Substitutions in a minibinder against a DeoR family regulator

The binder covers an arginine-rich surface of a DeoR family transcriptional regulator from Oscillospiraceae. On one side, a target helix presents proline and leucine beside arginines. On the other, strands and a connecting loop present more arginines among valine, isoleucine and tyrosine. The binder is a helical protein of 91 residues that meets this surface mainly with its first and third helices.

Target sequence: MENKSIEEIANSQKNFLSTKEVAAVLGISPLTFRRRVEEYAELFPIERVGRIYRIPKEPFIAYVRTGKAHK

Starting binder sequence: MLTPAEAERELNRRLDRLERILDRLLAADERGDRRAMAAIKREMGREARAYLRFFKASGVESQYDTEQILEYLSVAFDDAGEEFFNRVMSE

Modelled complex:
Amino acid sequence: MENKSIEEIANSQKNFLSTKEVAAVLGISPLTFRRRVEEYAELFPIERVGRIYRIPKEPFIAYVRTGKAHK
Amino acid sequence: MLTPAEAERELNRRLDRLERILDRLLAADERGDRRAMAAIKREMGREARAYLRFFKASGVESQYDTEQILEYLSVAFDDAGEEFFNRVMSE
């Protein structure tokens, strides 16, 4: 899987990111993200709709840019 | 012949089975068991194919069920998950 640039995500009009998009930005596989999802939930909000994870874009971007938890 | 409601319940039961397979994959990954991971991925592929064949035959049009199976396929197979989905649905 190739990394997705944070700038592409920041410039999008999306309010939420998928597991695949978040994993790409973090440079990990979707499997790794899913396995560690409770750890990441301490660093940025992660929502669940049925079996699908949705990640609010702005707190996630803030986490990536600063290295600090954003809730 | 199943009604739409019965088909949706069966689809959900099959997604529950897929989730349990995925949980086992996550556990195998946690312990670094690559042989178990390969076997579980093959099991996931078989169950996902059966799910998609049932979904196609049911005539149920559900974005919810489509998104659910795609999430599992993405976690198990990364980029190949969407290819798998498209291939089975075109058969």
């Amino acid at each position: 899987m190739e990394n997705k640039s944070i700038e592409e995500i920041a410039n999008s009009q999306k309010n939420f990111l998928s597991t695949k998009e978040v994993a790409a930005v973090l440079g990990i596989s979707p499997l790794t993200f899913r396995r560690r999802v409770e750890e990441y939930a301490e660093l940025f909000p992660i929502e669940r709709v049925g079996r699908i994870y949705r990640i609010p874009k702005e707190p996630f971007i803030a986490y990536v840019r600063t290295g600090k938890a954003h809730k | 012949m199943l009604t739409p409601a019965e088909a949706e319940r069966e689809l959900n039961r099959r997604l529950d089975r897929l989730e349990r397979i995925l949980d086992r994959l996550l556990a195998a990954d946690e312990r670094g068991d690559r042989r178990a991971m390969a076997a579980i991925k093959r099991e996931m592929g078989r169950e996902a194919r059966a799910y998609l064949r049932f979904f196609k035959a049911s005539g149920v049009e559900s974005q919810y069920d489509t998104e659910q199976i795609l999430e599992y396929l993405s976690v198990a197979f990364d980029d190949a998950g969407e290819e798998f989905f498209n291939r089975v649905m075109s058969e």

All structures and binding changes here are computed, and none has been checked by measurement. Each design modifies the current lead, initially the starting binder. Target residues are labelled as such, and all others belong to the binder.

Design 1. Predicted binding change for Leu15→Gln with Glu71→Asn: a large decrease. In the current lead, Leu15 in helix 1 rests against target Arg51, and Glu71 in helix 3 hydrogen-bonds to target Thr19. The variant has no reliable modelled placement. Losing either the nonpolar contact or the negative charge could be responsible, and neither substitution is kept.

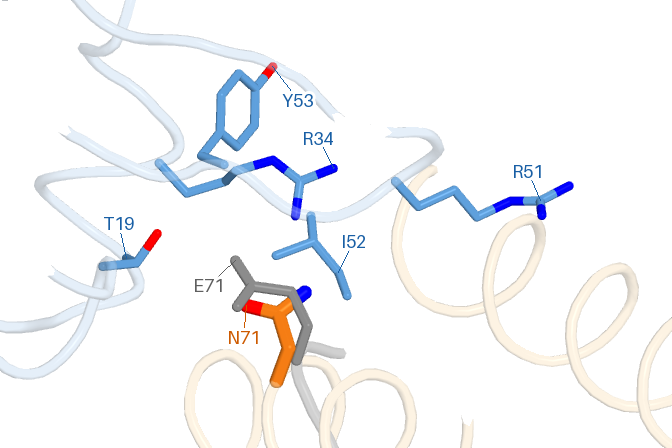
Glu71→Asn, with the old side chain gray, the new one orange, and target Thr19, Arg34, Arg51, Ile52 and Tyr53 blue. Only one of the repeated predictions is pictured each time, with dashes for its possible hydrogen bonds; some don't hold up in repeat predictions, and the text doesn't count them.

Design 2. The complex bearing Gln68→Met is predicted to be about as tight as that of the current lead. Methionine lies against target Arg51 and Ile52 from helix 3, as the similarly sized glutamine does. Changes elsewhere may offset each other: Tyr64 gains a hydrogen bond to target Arg51, for example, while Asp79 loses its salt bridge to target Lys20. Gln68 stays.

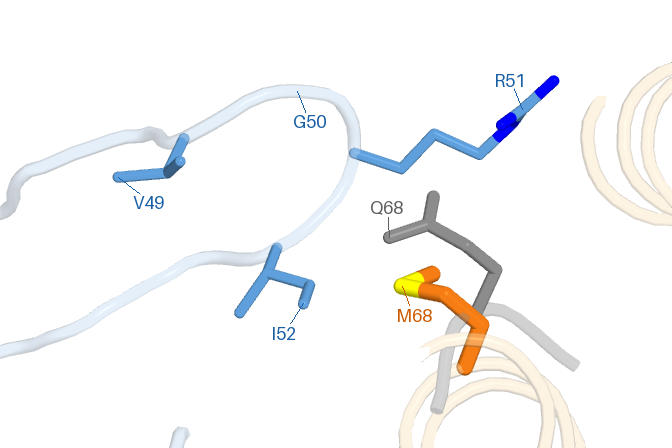
Gln68→Met beside target Val49, Gly50, Arg51 and Ile52.

Design 3. Introduce Gln68→Asn and the prediction is no real shift in binding. The shorter amide still reaches target Arg51 and Ile52, which suggests some latitude in side-chain length here. The current lead is unchanged.

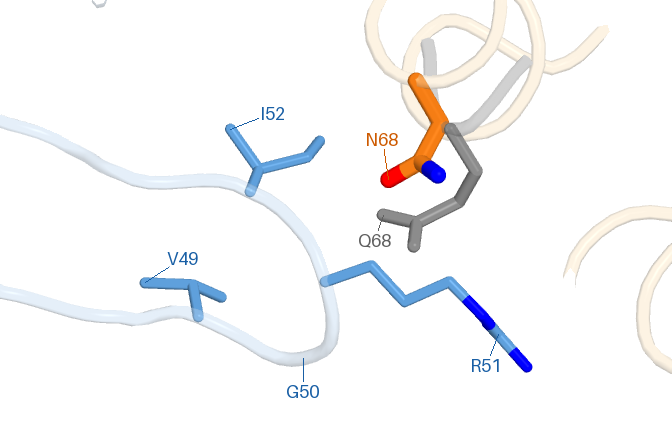
Gln68→Asn beside target Val49, Gly50, Arg51 and Ile52.

Design 4. There is reason to expect that Leu26→Lys makes binding much weaker. Leu26, in helix 1, nestles against target Leu31, Arg34 and Arg35, and with lysine no dependable complex emerges. A positive charge beside these arginines is probably repelled, so the current lead's leucine is the better fit and stays.

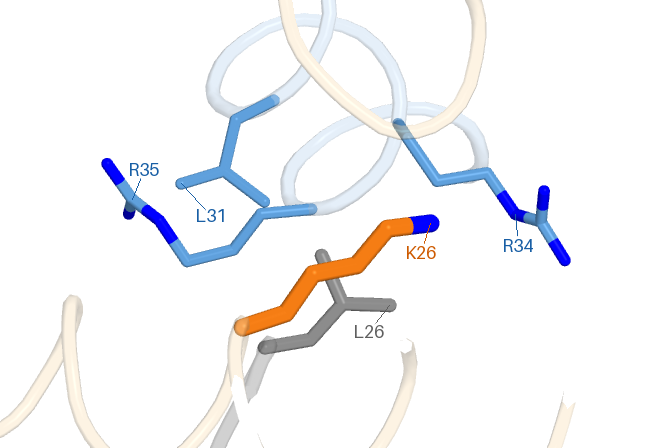
Leu26→Lys, overlaid on the earlier design's pose, with target Leu31, Arg34 and Arg35.

Design 5. On this prediction, Tyr72→His would leave binding about the same. Tyr72, in helix 3, both lies against target Arg51 and hydrogen-bonds to it. Histidine keeps the packing without the bond, and Glu19 gains packing against the same arginine. The hydrogen bond looks dispensable, but histidine is not adopted.

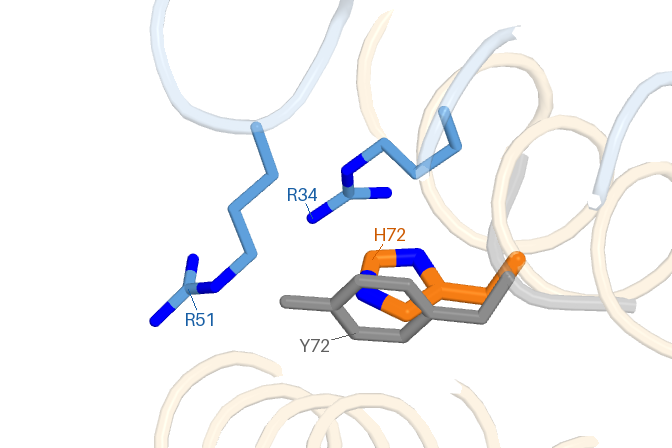
Tyr72→His near target Arg34 and Arg51.

Design 6. For the Glu19→Leu variant, predicted binding strength shrinks sharply. From helix 1, Glu19 forms salt bridges with target Arg34, Arg48 and Arg51, whereas the leucine variant cannot be placed with confidence. A branched aliphatic side chain seems a poor partner for this positive cluster, and it is dropped.

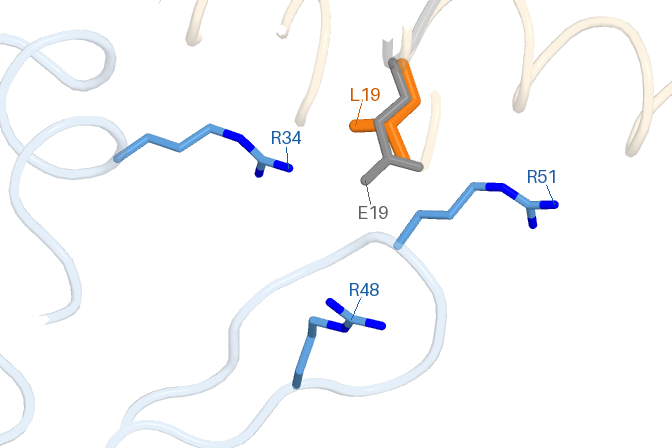
Glu19→Leu with target Arg34, Arg48 and Arg51.

Design 7. Computed binding change for Glu71→Ala: a large decrease. Alanine removes the carboxylate that hydrogen-bonds to target Thr19, and the binder's position becomes uncertain. This single substitution shows that Glu71 matters in the model, though it does not separate the roles of charge, reach and hydrogen bonding. Glu71 stays.

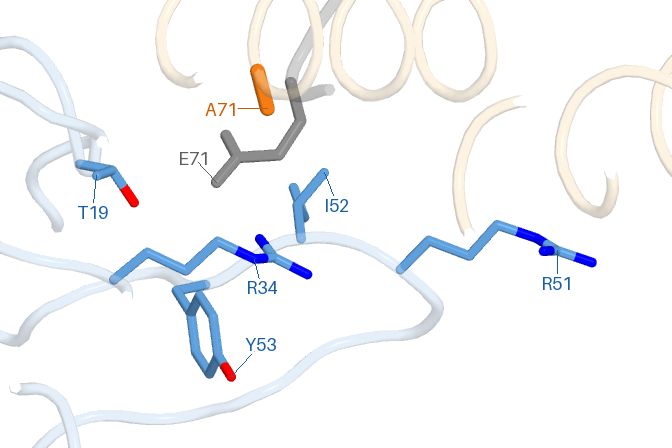
Glu71→Ala with target Thr19, Arg34, Arg51, Ile52 and Tyr53.

Design 8. The modelled complex bearing Glu19→Asp is likely about as tight as that of the current lead. The shorter acid gives up the salt bridges and only grazes target Arg51. Those particular bridges therefore seem unnecessary, perhaps because a nearby negative charge still attracts the arginines. The current lead stands.

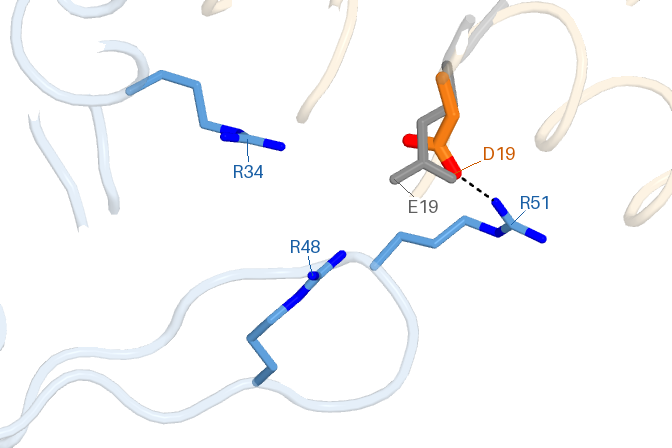
Glu19→Asp with target Arg34, Arg48 and Arg51.

Design 9. Introduce Glu19→Phe with Leu26→Glu and expected binding hardly shifts. Phe19 trades the salt bridges for packing against target Arg51, while Glu26 trades leucine's packing for a salt bridge to target Arg34. Glu30 also loses hold of target Arg35. An aromatic face may suit arginine better than leucine does at position 19, or the new acid may compensate for the lost one. The pair is not carried forward.

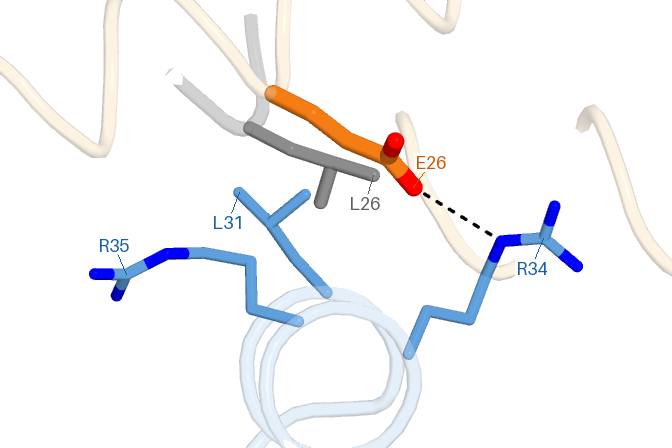
Leu26→Glu with target Leu31, Arg34 and Arg35.

Design 10. There is reason to expect far weaker binding from Val75→Glu. Val75, in helix 3, sits against target Leu31 and Arg34, and the variant finds no convincing bound arrangement. Even with an arginine nearby, burying a longer, charged side chain in this nonpolar contact is probably costly. Valine is retained.

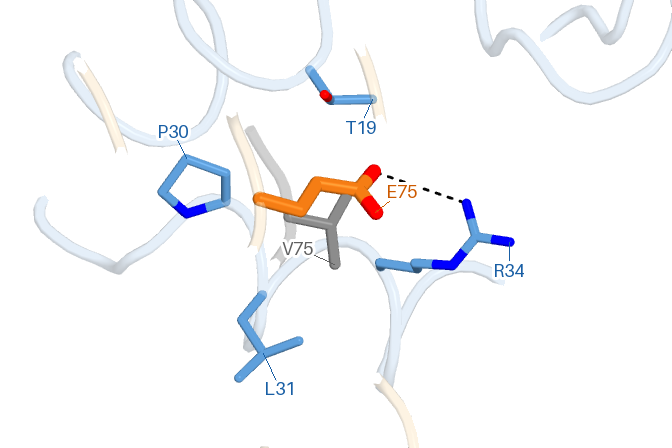
Val75→Glu with target Thr19, Pro30, Leu31 and Arg34.

Design 11. On this prediction, Met44→Phe would make binding stronger. Neither side chain at this helix 2 position touches the target consistently, although Glu67 gains contact with target Ile52. The rigid ring might adjust how the binder's helices fit together, but the contacts do not establish a cause. This design becomes the current lead.

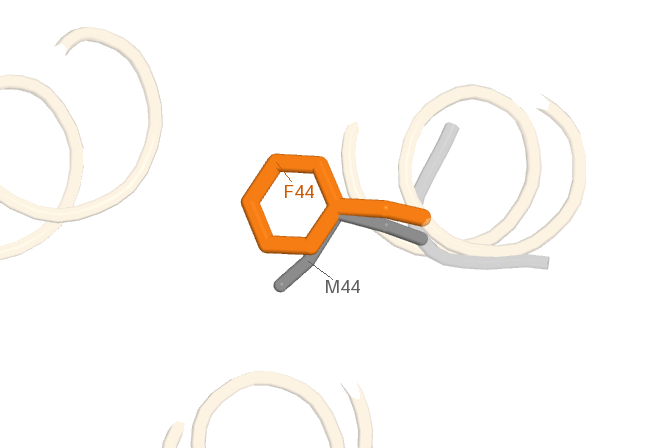
Met44→Phe, with no target residue close enough to be drawn.

Design 12. For the variant with Glu71→Lys and Asp79→Leu, computed binding strength falls steeply. In the current lead, Glu71 bonds to target Thr19 and Asp79, in helix 4, pairs with target Lys20. The variant has no well-defined placement. Removing both acids and adding a base probably suits this positive surface poorly, though each substitution's share is unknown. Both are discarded.

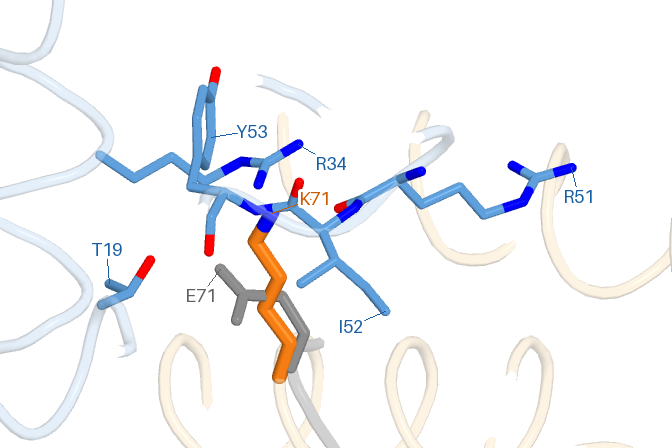
Glu71→Lys, overlaid on the earlier design's pose, with target Thr19, Arg34, Arg51, Ile52 and Tyr53.

Design 13. Predicted binding change for Ser74→Ala: essentially none. Serine and alanine alike only brush target Pro30 from helix 3, so the hydroxyl appears to add little. Glu71 gains contact with target Ile52, while Tyr64 loses a hydrogen bond to the backbone of target Val49. Ser74 stays.

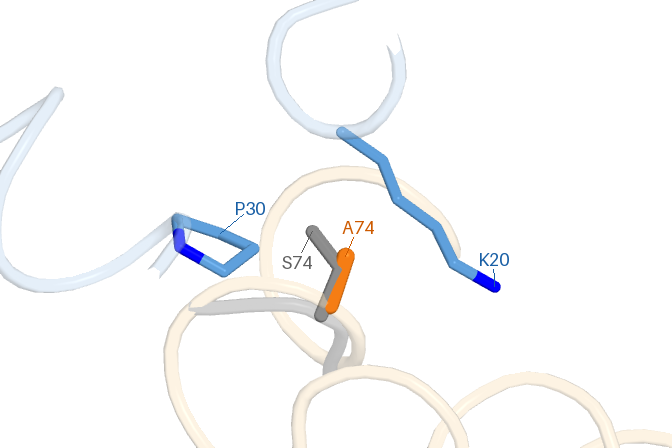
Ser74→Ala near target Lys20 and Pro30.

Design 14. The complex bearing Met37→Asp and Glu67→Asp is predicted to be looser than that of the current lead. In helix 2, position 37 loses its faint contact with target Leu31. In helix 3, Glu67 lies against target Ile52 and forms a salt bridge with target Arg54, whereas Asp67 merely skims the isoleucine. Tyr64 also loses contact with target Val49 and Ile52. Shorter reach at position 67 is a plausible cause, but a charge at position 37 could contribute. Neither is kept.

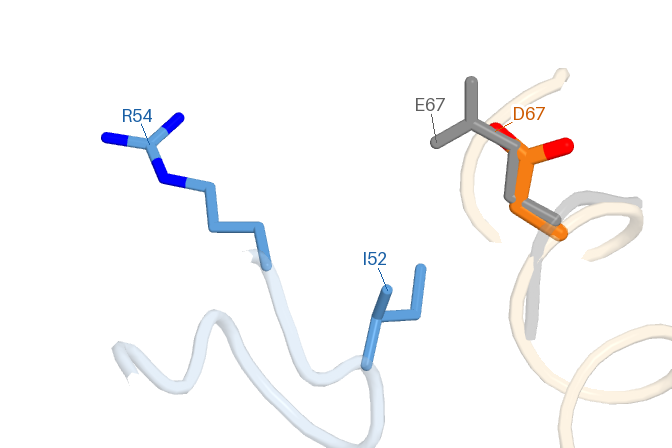
Glu67→Asp with target Ile52 and Arg54.

Design 15. Introduce Tyr72→Phe with Ser74→Ala and modelled binding stays about level. Phenylalanine preserves the ring contact with target Arg51, and Ala74 now settles against target Pro30. Glu71 gains a salt bridge to target Arg34, while Glu19 loses its bridge to target Arg51 and Glu67 its packing with target Ile52. These changes may cancel, and the current lead stands.

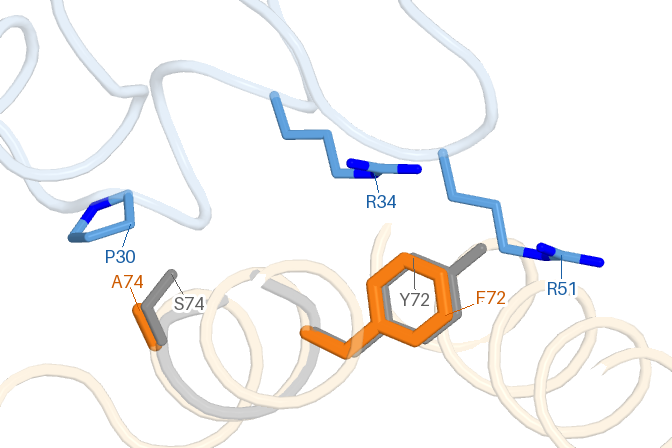
Tyr72→Phe and Ser74→Ala with target Pro30, Arg34 and Arg51.

Design 16. There is reason to expect that Lys41→Arg makes binding neither stronger nor weaker. Lys41, in helix 2, has no lasting contact with the target, and arginine only just reaches target Leu31. Keeping the same charge at the rim of the interface seems to matter little, and the substitution is not adopted.

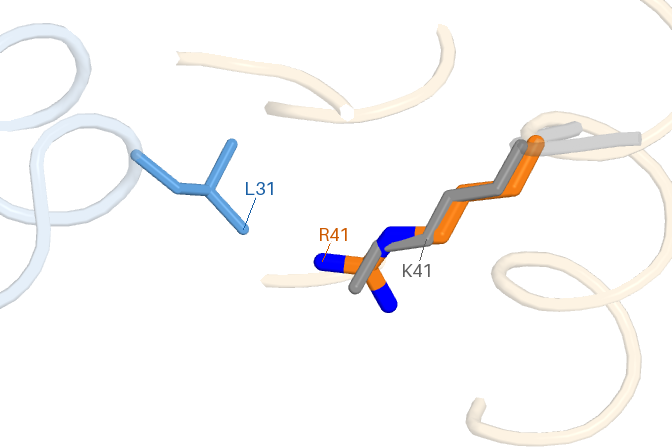
Lys41→Arg near target Leu31.

Design 17. On this prediction, Asp29→His with Glu67→Asn would make binding much weaker. Asp29, in helix 1, touches target Leu31 and forms a salt bridge with target Arg35, while Glu67 pairs with target Arg54. The variant yields no trustworthy bound structure. Losing acids on both sides of the site is a likely reason, though neither substitution is tested alone. Both are dropped.

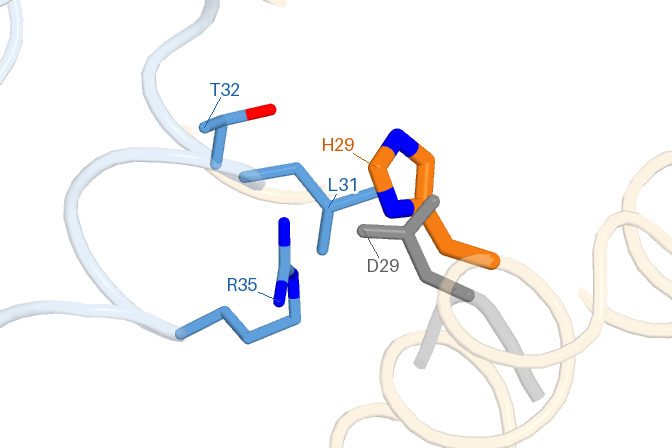
Asp29→His with target Leu31, Thr32 and Arg35.

Design 18. For the variant with Leu15→Ser and Tyr72→Phe, predicted binding strength grows. Both positions remain against target Arg51. Glu19 gains packing with that arginine, and Tyr64 hydrogen-bonds to its backbone and rests against target Val49, while Glu71 loses its bond to target Thr19. The smaller side chains may let the target loop seat more closely. Both substitutions join Phe44 in the current lead.

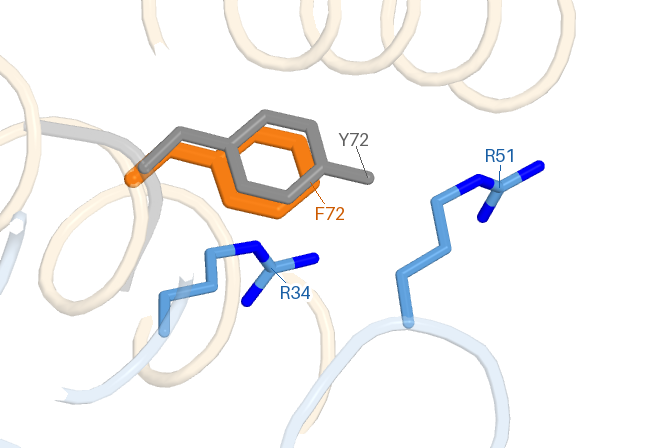
Tyr72→Phe with target Arg34 and Arg51.

Design 19. Expected binding change for Ser15→Leu with Lys41→Arg: a decrease. Leu15 still meets target Arg51, and Arg41 again grazes target Leu31. However, Glu19 loses its packing and salt bridge with target Arg51, and Tyr64 loses its bond to that residue's backbone. Glu71 regains target Thr19, apparently without making up the loss. Since Lys41→Arg alone is neutral in design 16, the bulkier leucine is the likelier cause, though it is not isolated here. Neither is kept.

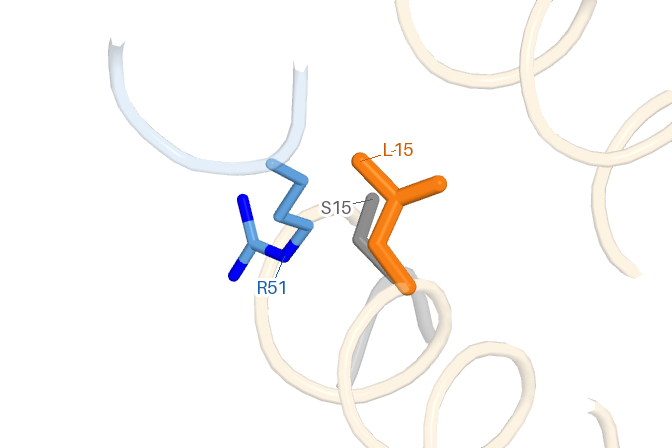
Ser15→Leu beside target Arg51.

The best overall is design 18, which carries Leu15→Ser, Met44→Phe and Tyr72→Phe. It is predicted to bind far better than the starting binder, and its interface is modelled with confidence.

Final binder sequence: MLTPAEAERELNRRSDRLERILDRLLAADERGDRRAMAAIKREFGREARAYLRFFKASGVESQYDTEQILEFLSVAFDDAGEEFFNRVMSE

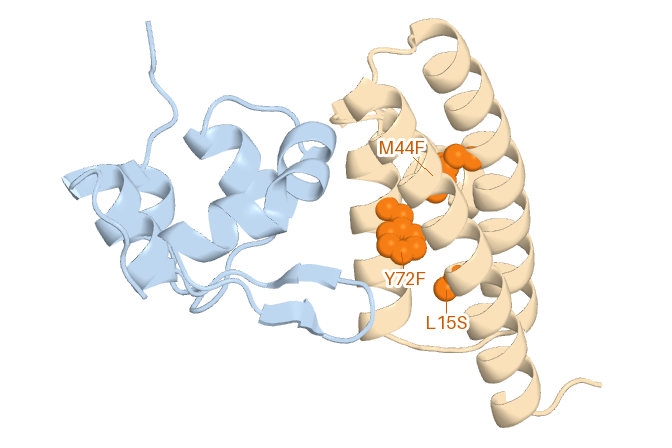
The final complex, with the target pale blue, the binder pale orange, and the side chains from Leu15→Ser, Met44→Phe and Tyr72→Phe as orange spheres.

The predictions favor a binder that surrounds target Arg51 and offers acids to the neighboring arginines. Around that residue, Asn12 and Gln68 supply hydrogen bonds, Asp16 and Glu19 supply salt bridges, and Ser15 and Phe72 supply packing, while Tyr64 holds the target backbone. A small residue at position 15 together with phenylalanine at 72 is favored, as is phenylalanine at 44, away from the interface. Against the target helix, the favored arrangement has nonpolar Leu25, Leu26 and Val75 covering target Leu31, with Asp29 and Glu30 pairing with target Arg35.

Glutamate is preferred at position 71, where it finally engages target Arg34, Ile52 and the backbone of Tyr53, so its value probably goes beyond the earlier bond to target Thr19. Aspartate at 29 and glutamate at 67 also look worth keeping, although that evidence comes from paired substitutions. Positions 41, 68 and 74 tolerate the modest changes tried. The predictions argue against lysine at 26, leucine at 19, glutamate at 75 and removal of the acid at 71. They favor negative charge near this target's arginines, provided the compact nonpolar contact at position 75 is preserved.